# Reading a Nanobody Interface on an Acyl Carrier Protein

The surface covered here is a small, largely loop-built patch of an acyl carrier protein from Kitasatospora. Acidic side chains dominate it, and a short nonpolar stretch runs alongside them. The binder is a nanobody of 113 residues. Every structure and every outcome below is computed, resting on a model's own judgement of the interface; nothing has been measured.

Target sequence: MTDIASEQIPDVISQLVNLIAPTKKDRIGPDTKLVSELGYHSLAMVQMGLTLEDVFEFDGLPQERASALETVQEITDLVRELLDEGEGVLPTVDHLQSIVVPLGGDWPPAS

Starting nanobody: QVQLQESGGGLVQPGGSLRLSCAASGTILGDSNNGWYRQAPGKERELVASITKTDRTQYAESVEGRFTISRDNVKNTLYLQMNSLKPEDTAMYYCRDIRSNSWGQGTQVTVSS

The predicted pose of the binder on its target:
Amino acid sequence: MTDIASEQIPDVISQLVNLIAPTKKDRIGPDTKLVSELGYHSLAMVQMGLTLEDVFEFDGLPQERASALETVQEITDLVRELLDEGEGVLPTVDHLQSIVVPLGGDWPPAS
Amino acid sequence: QVQLQESGGGLVQPGGSLRLSCAASGTILGDSNNGWYRQAPGKERELVASITKTDRTQYAESVEGRFTISRDNVKNTLYLQMNSLKPEDTAMYYCRDIRSNSWGQGTQVTVSS
């Protein structure tokens, strides 16, 4: 049973963000904007929040902090902060797969 | 009114063991993520160990292999078994319930010859 390493968090976040995005991109970087580049509307933001809670087992995301996120890097930073504070855990590879496959993805990503 | 009460701290020689307990009322620990934290004089509070409501655990690198977090849902109590204690483990230890964002008052652990 293999856990996702903390160094892999940016890659996990980039994949999840793109899988949920109304406008898919071939490449997602830390400066990629959720709304203007990926088409995130209020429902997609809710789905992203719930997905992060499921992947990392958070006991709820701070709503004010979640609503202020603009870029992929800001999501990555929030997740690292919460994990460092003991708010959740890194997923196993199997757990991550169970979430990304129904969204149409695979871990690690093909290509 | 959530209350968390730590116990089990004390003075112990290097290499010794202690078991900390955190009894909770006003919340159900097993419905939430929980953790043990510590703060040594002049340092910031740091995560020692955490456990999720699905019994997934994580540990600070400095304690992995020596400390074990566990939870007894019948007694609504969180535990920290601390083995092979070192002087660097000296700190005030706190339990936390994440959902209620509640902290205990702390129990002192002192490792000294």

Numbering simply counts along each chain, so it does not follow antibody schemes. On the target, the patch joins Asp3, the Glu57-Phe58-Asp59 loop, the helix end at Leu83 to Glu85, and the loop from Gly86 to Thr92, where Val89, Leu90 and Pro91 supply the nonpolar part. The nanobody meets it with all three CDRs, helped by Tyr37 and Leu47 of its framework. The starting design is the first reference.

## 1. Asp31→Asn with Arg56→Gly

The variant swaps Asp31 in CDR1 to Asn and Arg56 in CDR2 to Gly, and predicted affinity falls sharply. In the reference, Asp31 only grazes target Asp59, while Arg56 forms a salt bridge with Glu57, lies against Val89 and hydrogen-bonds to the backbone of Leu90. With both swaps, the model no longer settles on a placement. Losing a long, positive side chain beside acidic residues probably hurts, though the pair cannot be separated here. The reference stays.

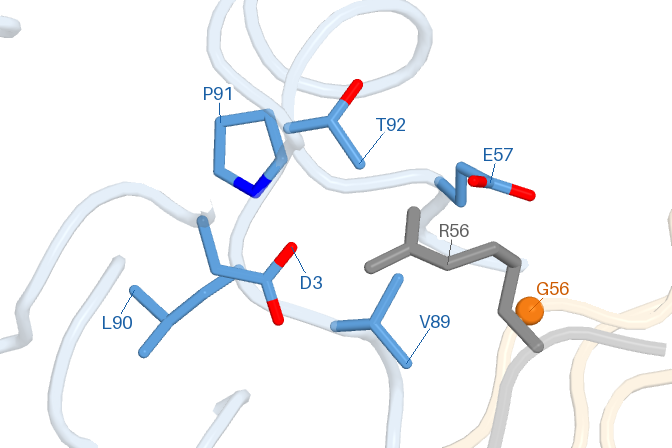
Close-up of Arg56→Gly, with the old side chain gray, the new one orange, and target residues Asp3, Glu57, Val89, Leu90, Pro91 and Thr92 blue. Throughout, dashed lines are the polar contacts of just the one model drawn; the text counts only contacts that most of the models share.

## 2. Ser32→Asn

Asn replaces Ser32 in CDR1, and predicted binding is essentially unchanged. Ser32 hydrogen-bonds to target Asp59; Asn32 merely brushes it. Meanwhile Arg99 in CDR3 gains a hydrogen bond from its own backbone to Asp59 and leans against it. That new contact may offset the lost one. The reference keeps Ser32.

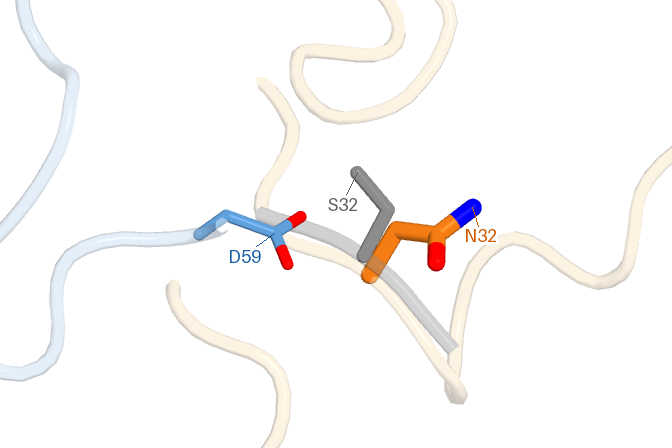
Close-up of Ser32→Asn beside target Asp59.

## 3. Lys53→Asn with Thr54→Lys

Two neighbors in CDR2 change, Lys53 to Asn and Thr54 to Lys, and predicted binding is greatly reduced. Lys53 had a salt bridge with target Asp59, whereas Asn53 has no steady contact. Thr54 had a hydrogen bond to Glu57; Lys54 rests against that residue without a recorded salt bridge. Thr52 now touches Glu57 as well, but Gln58 loses its hydrogen bond to the backbone of Gly88. A likely factor is that neutral Asn cannot answer the charge of Asp59, although the swaps were tried only together. Neither is kept.

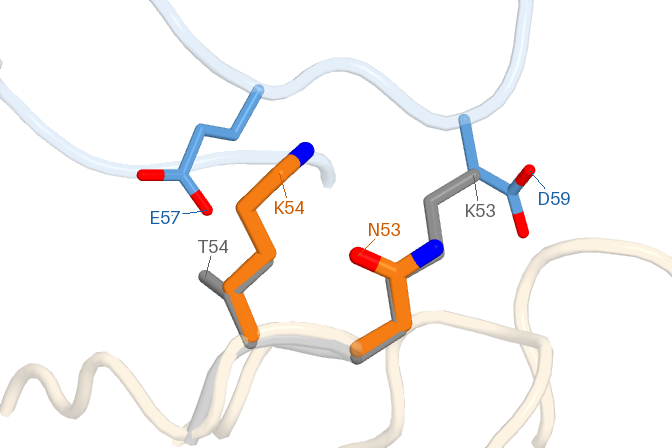
Close-up of Thr54→Lys and Lys53→Asn, with target Glu57 and Asp59.

## 4. Asn33→Tyr with Arg56→Leu

This variant puts Tyr at position 33 in CDR1 and Leu at position 56 in CDR2; predicted affinity drops by a large margin. The side chain of Asn33 hydrogen-bonds to the backbone of target Glu57 and Glu87, and its own backbone does so to Asp59. Arg56 brings the contacts described in the first variant. None of these survives in a placement the model trusts. Tyr is much bulkier than Asn and may not fit, but the Arg56 swap clouds the reading. The reference is retained.

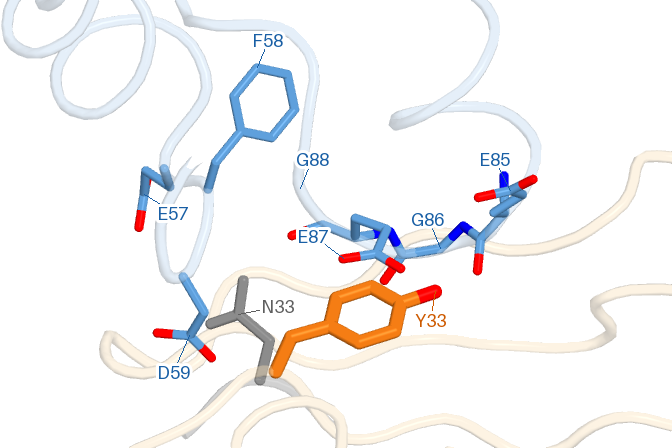
Close-up of Asn33→Tyr, the variant laid onto the earlier design's pose, with target Glu57, Phe58, Asp59, Glu85, Gly86, Glu87 and Gly88.

## 5. Asn33→His

Here Asn33 alone becomes His, and the predicted loss is again large. The same hydrogen bonds to Glu57, Glu87 and Asp59 are at stake, and the model finds no dependable arrangement to replace them. His is polar too, so polarity alone seems not to be enough; its larger ring may be a poor substitute for the compact Asn side chain. Asn33 remains.

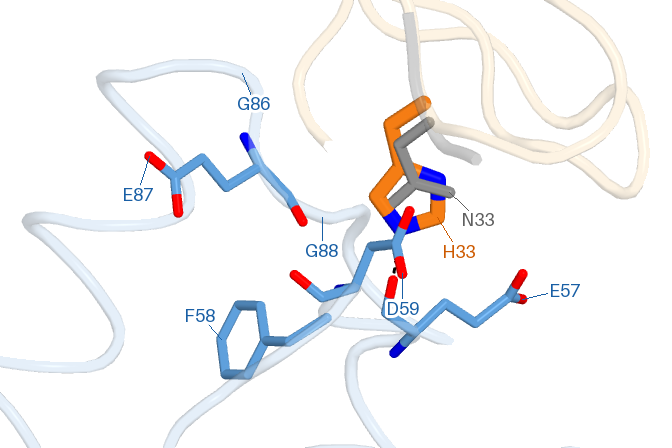
Close-up of Asn33→His, with target Glu57, Phe58, Asp59, Gly86, Glu87 and Gly88.

## 6. Gln58→Asn with Ile98→Arg

Gln58 in CDR2 shortens to Asn and Ile98 in CDR3 becomes Arg; predicted binding is much reduced. Asn58 gives up the hydrogen bond to the backbone of target Gly88 and just reaches Val89. Arg98 does gain a salt bridge with Glu87, where Ile98 had only rested against it. Yet Arg96 loses its own salt bridge with Glu87, and Asn33 its hydrogen bond to that residue's backbone. Arg98 perhaps competes for a partner already in use. The two effects remain entangled, and the reference stands.

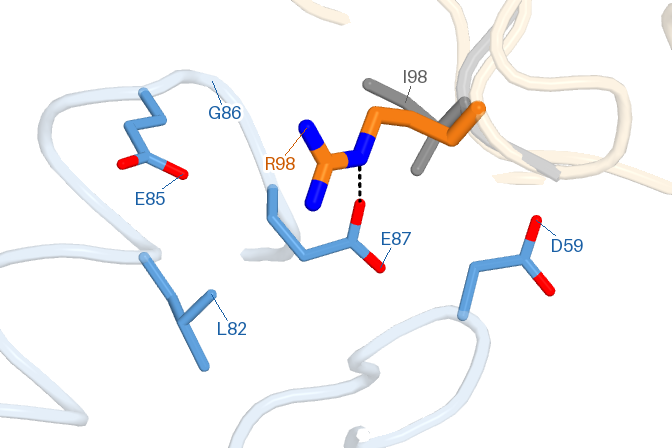
Close-up of Ile98→Arg, with target Asp59, Leu82, Glu85, Gly86 and Glu87.

## 7. Ser50→Thr with Thr57→Val

In CDR2, Ser50 becomes Thr and Thr57 becomes Val, and predicted affinity rises clearly. Ser50 hardly met target Gly86 and Gly88; Thr50 sits against Val89. Position 57 has no steady contact before or after. Gln58 shifts its hydrogen bond from the backbone of Gly88 to that of Leu90, and also lies against Leu90. The extra methyl group of Thr50 plausibly suits nonpolar Val89, but the pair shares the credit. Both swaps carry forward into a new reference.

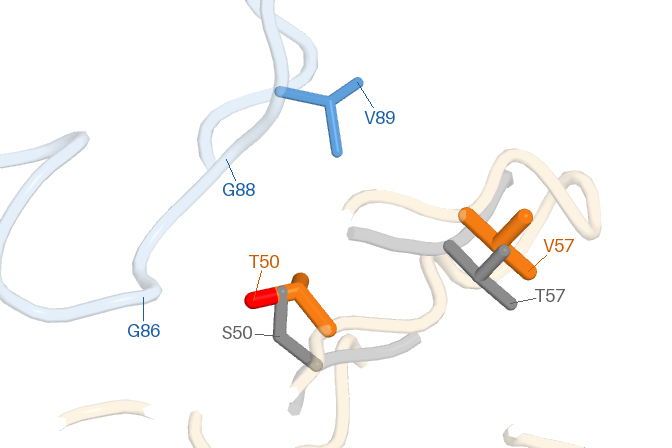
Close-up of Ser50→Thr and Thr57→Val, with target Gly86, Gly88 and Val89.

## 8. Asn33→Lys

Lys takes the place of Asn33, and predicted affinity falls steeply. In the current reference Asn33 keeps its hydrogen bonds to Glu57, Glu87 and Asp59 and also rests against Asp59. With Lys33 the model commits to no pose. A positive charge near acidic residues evidently does not make up for Asn here, perhaps because the side chain is so much longer. The reference is unaltered.

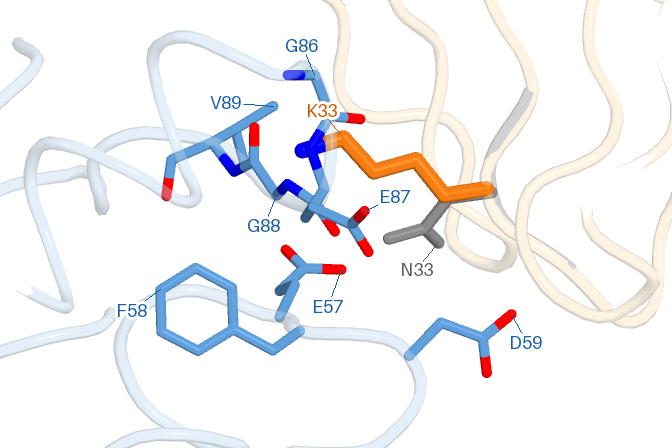
Close-up of Asn33→Lys, the variant laid onto the earlier design's pose, with target Glu57, Phe58, Asp59, Gly86, Glu87, Gly88 and Val89.

## 9. Arg56→Tyr with Gln58→Gly

Arg56 turns into Tyr and Gln58 into Gly, both in CDR2, with a large drop in predicted binding. Arg56 now bridges to target Asp3 as well as Glu57, touches Val89 and hydrogen-bonds to the backbone of Leu90. Gln58 reaches that same backbone and lies along Val89 and Leu90. The variant yields no reliable placement. Gly58 has no side chain to make such contacts, a probable part of the loss, but Tyr56 may matter as much. Neither swap is adopted.

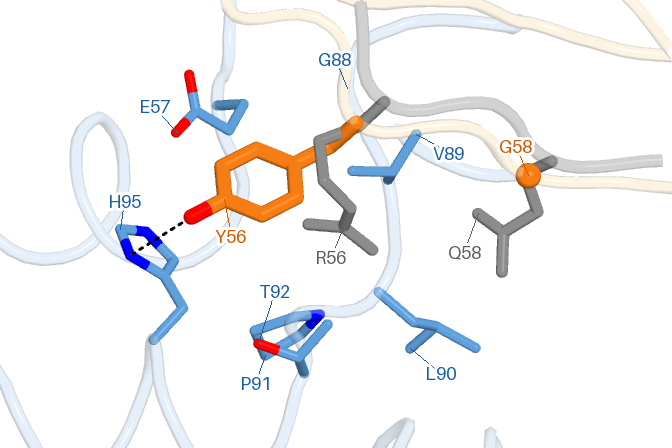
Close-up of Arg56→Tyr and Gln58→Gly, with target Glu57, Gly88, Val89, Leu90, Pro91, Thr92 and His95.

## 10. Arg56→Leu

With Leu at position 56 and nothing else altered, predicted affinity is far lower. Leu56 still rests against target Glu57 and Val89, and Thr54 also comes to touch Glu57. What disappears is the pair of salt bridges to Asp3 and Glu57 and the hydrogen bond to the backbone of Leu90. Nonpolar contact seems a weak exchange for positive charge here. Arg56 stays in the reference.

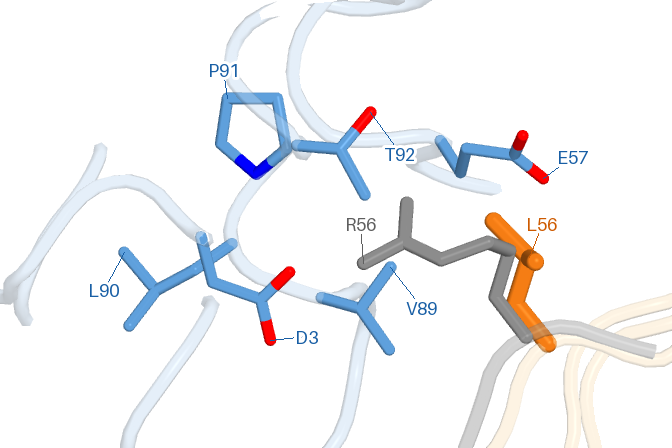
Close-up of Arg56→Leu, with target Asp3, Glu57, Val89, Leu90, Pro91 and Thr92.

## 11. Asp55→Gly with Ile98→Asn

Asp55 in CDR2 becomes Gly and Ile98 in CDR3 becomes Asn; predicted binding is clearly improved. Position 55 has no steady contact in either design. Ile98 leaned on target Glu87, while Asn98 hydrogen-bonds to the backbone of Gly86. Arg96 loses a hydrogen bond to the backbone of Glu85. Asn can form a polar contact that Ile cannot, which may help, though the share due to Asp55→Gly is unknown. Both swaps join the reference.

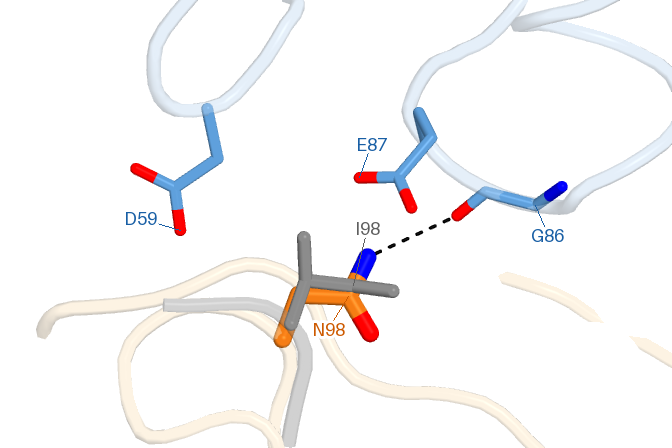
Close-up of Ile98→Asn, with target Asp59, Gly86 and Glu87.

## 12. Asn33→Gln with Thr54→Leu

Gln enters at position 33 and Leu at position 54, and predicted affinity falls heavily. Asn33 holds the contacts already described, and Thr54 both hydrogen-bonds to target Glu57 and rests against it. The model places neither replacement with confidence. Leu54 cannot hydrogen-bond through its side chain, one possible cost; Gln33, an amide like Asn but longer, may add another. The reference persists.

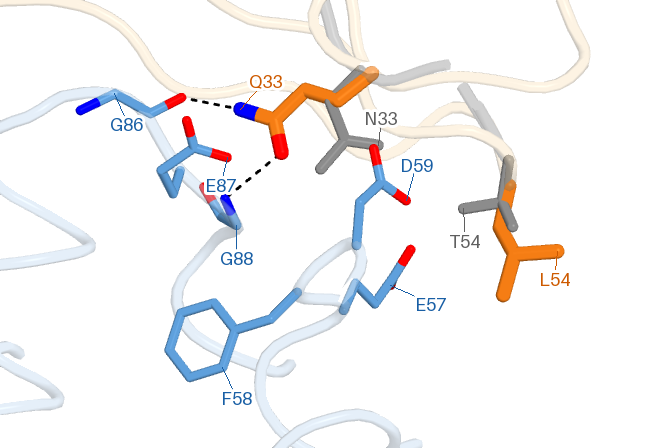
Close-up of Asn33→Gln and Thr54→Leu, with target Glu57, Phe58, Asp59, Gly86, Glu87 and Gly88.

## 13. Thr50→Ser with Arg99→Ser

This variant returns position 50 to Ser and changes Arg99 in CDR3 to Ser; predicted binding is greatly reduced. Ser50 loses the contact with target Val89, and Gln58 loses its hold on Val89 and Leu90. Thr52 gains contact with Gly88, and Asn98 a hydrogen bond to Glu87. At position 99, both Arg and Ser only skim Asp59 in this comparison. Losing the positive charge of Arg99 might still matter, but the contacts do not fully explain so large a fall. Thr50 and Arg99 stay.

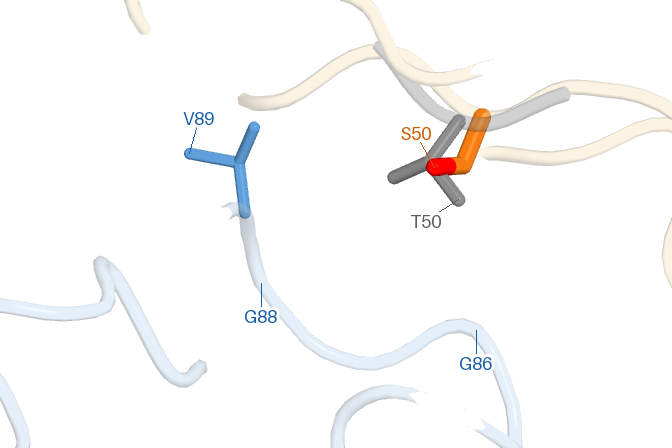
Close-up of Thr50→Ser, with target Gly86, Gly88 and Val89.

## 14. Arg56→Tyr

Tyr now replaces Arg56 on its own, and the predicted loss is large. In this reference Arg56 has a salt bridge with target Asp3, lies against Val89 and Pro91, and hydrogen-bonds to the backbone of Leu90. Tyr56 instead rests against Glu57 and Thr92. An aromatic ring offers contact but no positive charge, a likely weakness beside Asp3. Arg56 is kept.

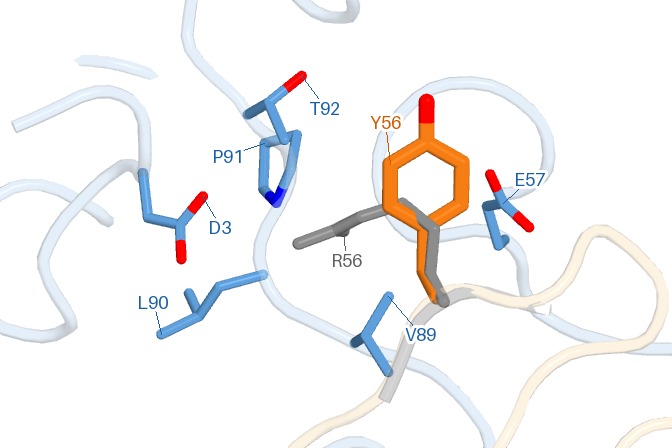
Close-up of Arg56→Tyr, with target Asp3, Glu57, Val89, Leu90, Pro91 and Thr92.

## 15. Arg56→Gly

Gly replaces Arg56, this time alone, and predicted affinity falls, plainly but less severely than with Tyr. Gly56 just grazes target Glu57 and Val89, and the salt bridge to Asp3 is gone. The missing charge again fits the direction of the result. The contacts do not show why Gly costs less than Tyr. The reference holds.

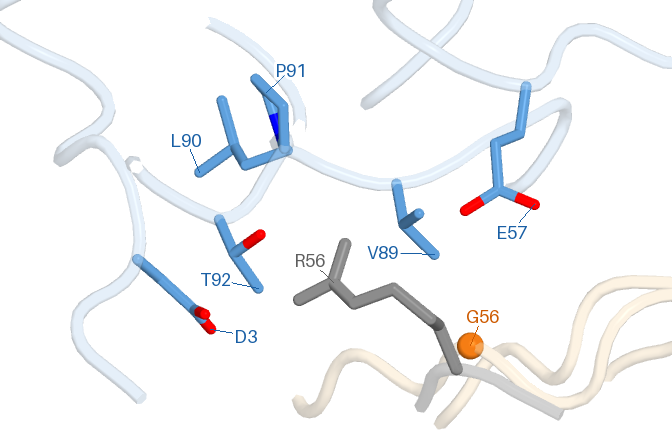
Close-up of Arg56→Gly, with target Asp3, Glu57, Val89, Leu90, Pro91 and Thr92.

## 16. Asn33→Ile with Asn98→Arg

Ile goes in at position 33 and Arg at position 98, and predicted binding drops far below the reference. Ile33 rests against target Glu87 but drops the hydrogen bonds made by Asn33. Arg98 forms a salt bridge with Glu87 in place of Asn98's hydrogen bond to the backbone of Gly86. Ile's side chain cannot hydrogen-bond, which probably contributes; the swaps are not separated. Both Asn residues remain.

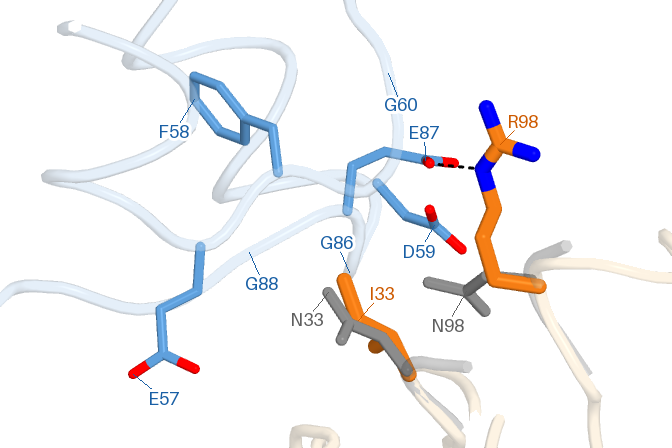
Close-up of Asn33→Ile and Asn98→Arg, with target Glu57, Phe58, Asp59, Gly60, Gly86, Glu87 and Gly88.

## 17. Thr52→Val

Val replaces Thr52 in CDR2, the only change, and predicted affinity rises clearly. Thr52 hydrogen-bonds to target Glu57 and touches both Glu57 and Val89. Val52 gives up the hydrogen bond but lies against Glu57, Gly88 and Val89. Its nonpolar side chain probably suits Val89 better. The swap enters the reference.

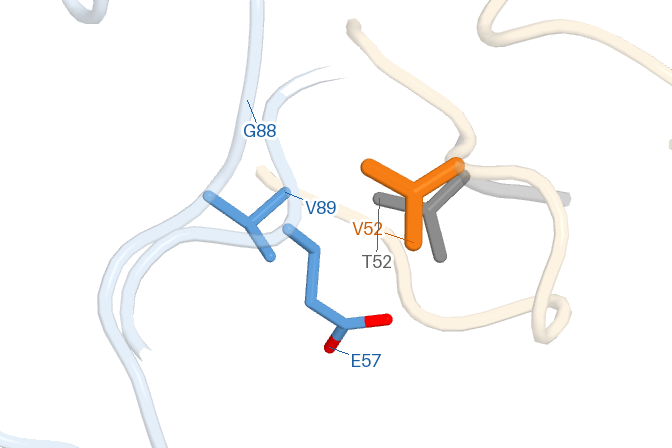
Close-up of Thr52→Val, with target Glu57, Gly88 and Val89.

## The design that results

The last reference is the overall best, with predicted binding far better than the start. It carries Ser50→Thr, Thr52→Val, Asp55→Gly, Thr57→Val and Ile98→Asn.

Final nanobody: QVQLQESGGGLVQPGGSLRLSCAASGTILGDSNNGWYRQAPGKERELVATIVKTGRVQYAESVEGRFTISRDNVKNTLYLQMNSLKPEDTAMYYCRDNRSNSWGQGTQVTVSS

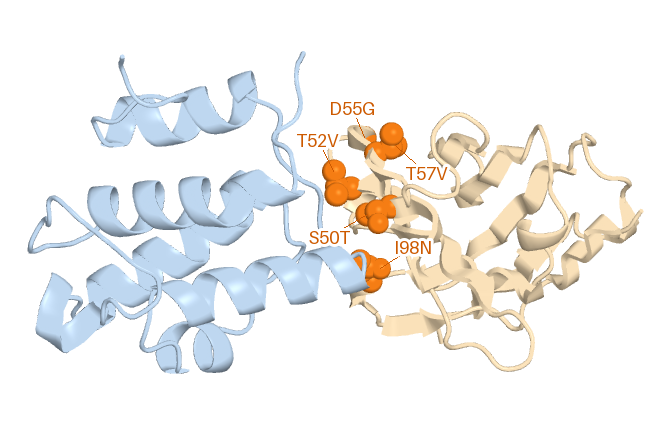
The whole final complex, with the target pale blue, the binder pale orange, and the side chains that differ from the start shown as orange spheres.

## What this target wants from a binder

The predictions favor positive charge where the patch is acidic. Arg56 is the clearest case: Leu, Tyr and Gly each lower predicted affinity when swapped in alone. Lys53 and Arg99 appear to follow the same rule, but each was changed only alongside another residue. Arg96 bridges to Glu87 and was never varied.

Position 33 favors Asn, a small side chain that hydrogen-bonds to the backbone of Glu57 and Glu87. His and Lys fail there alone in the predictions; Tyr, Gln and Ile fail in pairs.

Near Val89, modest side chains look best: Val at 52, on direct evidence, and Thr at 50, on paired evidence. Gln58 and Thr54 also seem worth keeping, with the same caution. At 98, Asn came with a gain and Arg with losses, always in company. Position 32 tolerates Ser or Asn.

What to avoid, then, is trading Arg56 for a neutral residue, replacing Asn33, or assuming that one more positive charge must help: Lys33 did not, and neither variant with Arg98 fared well in the predictions.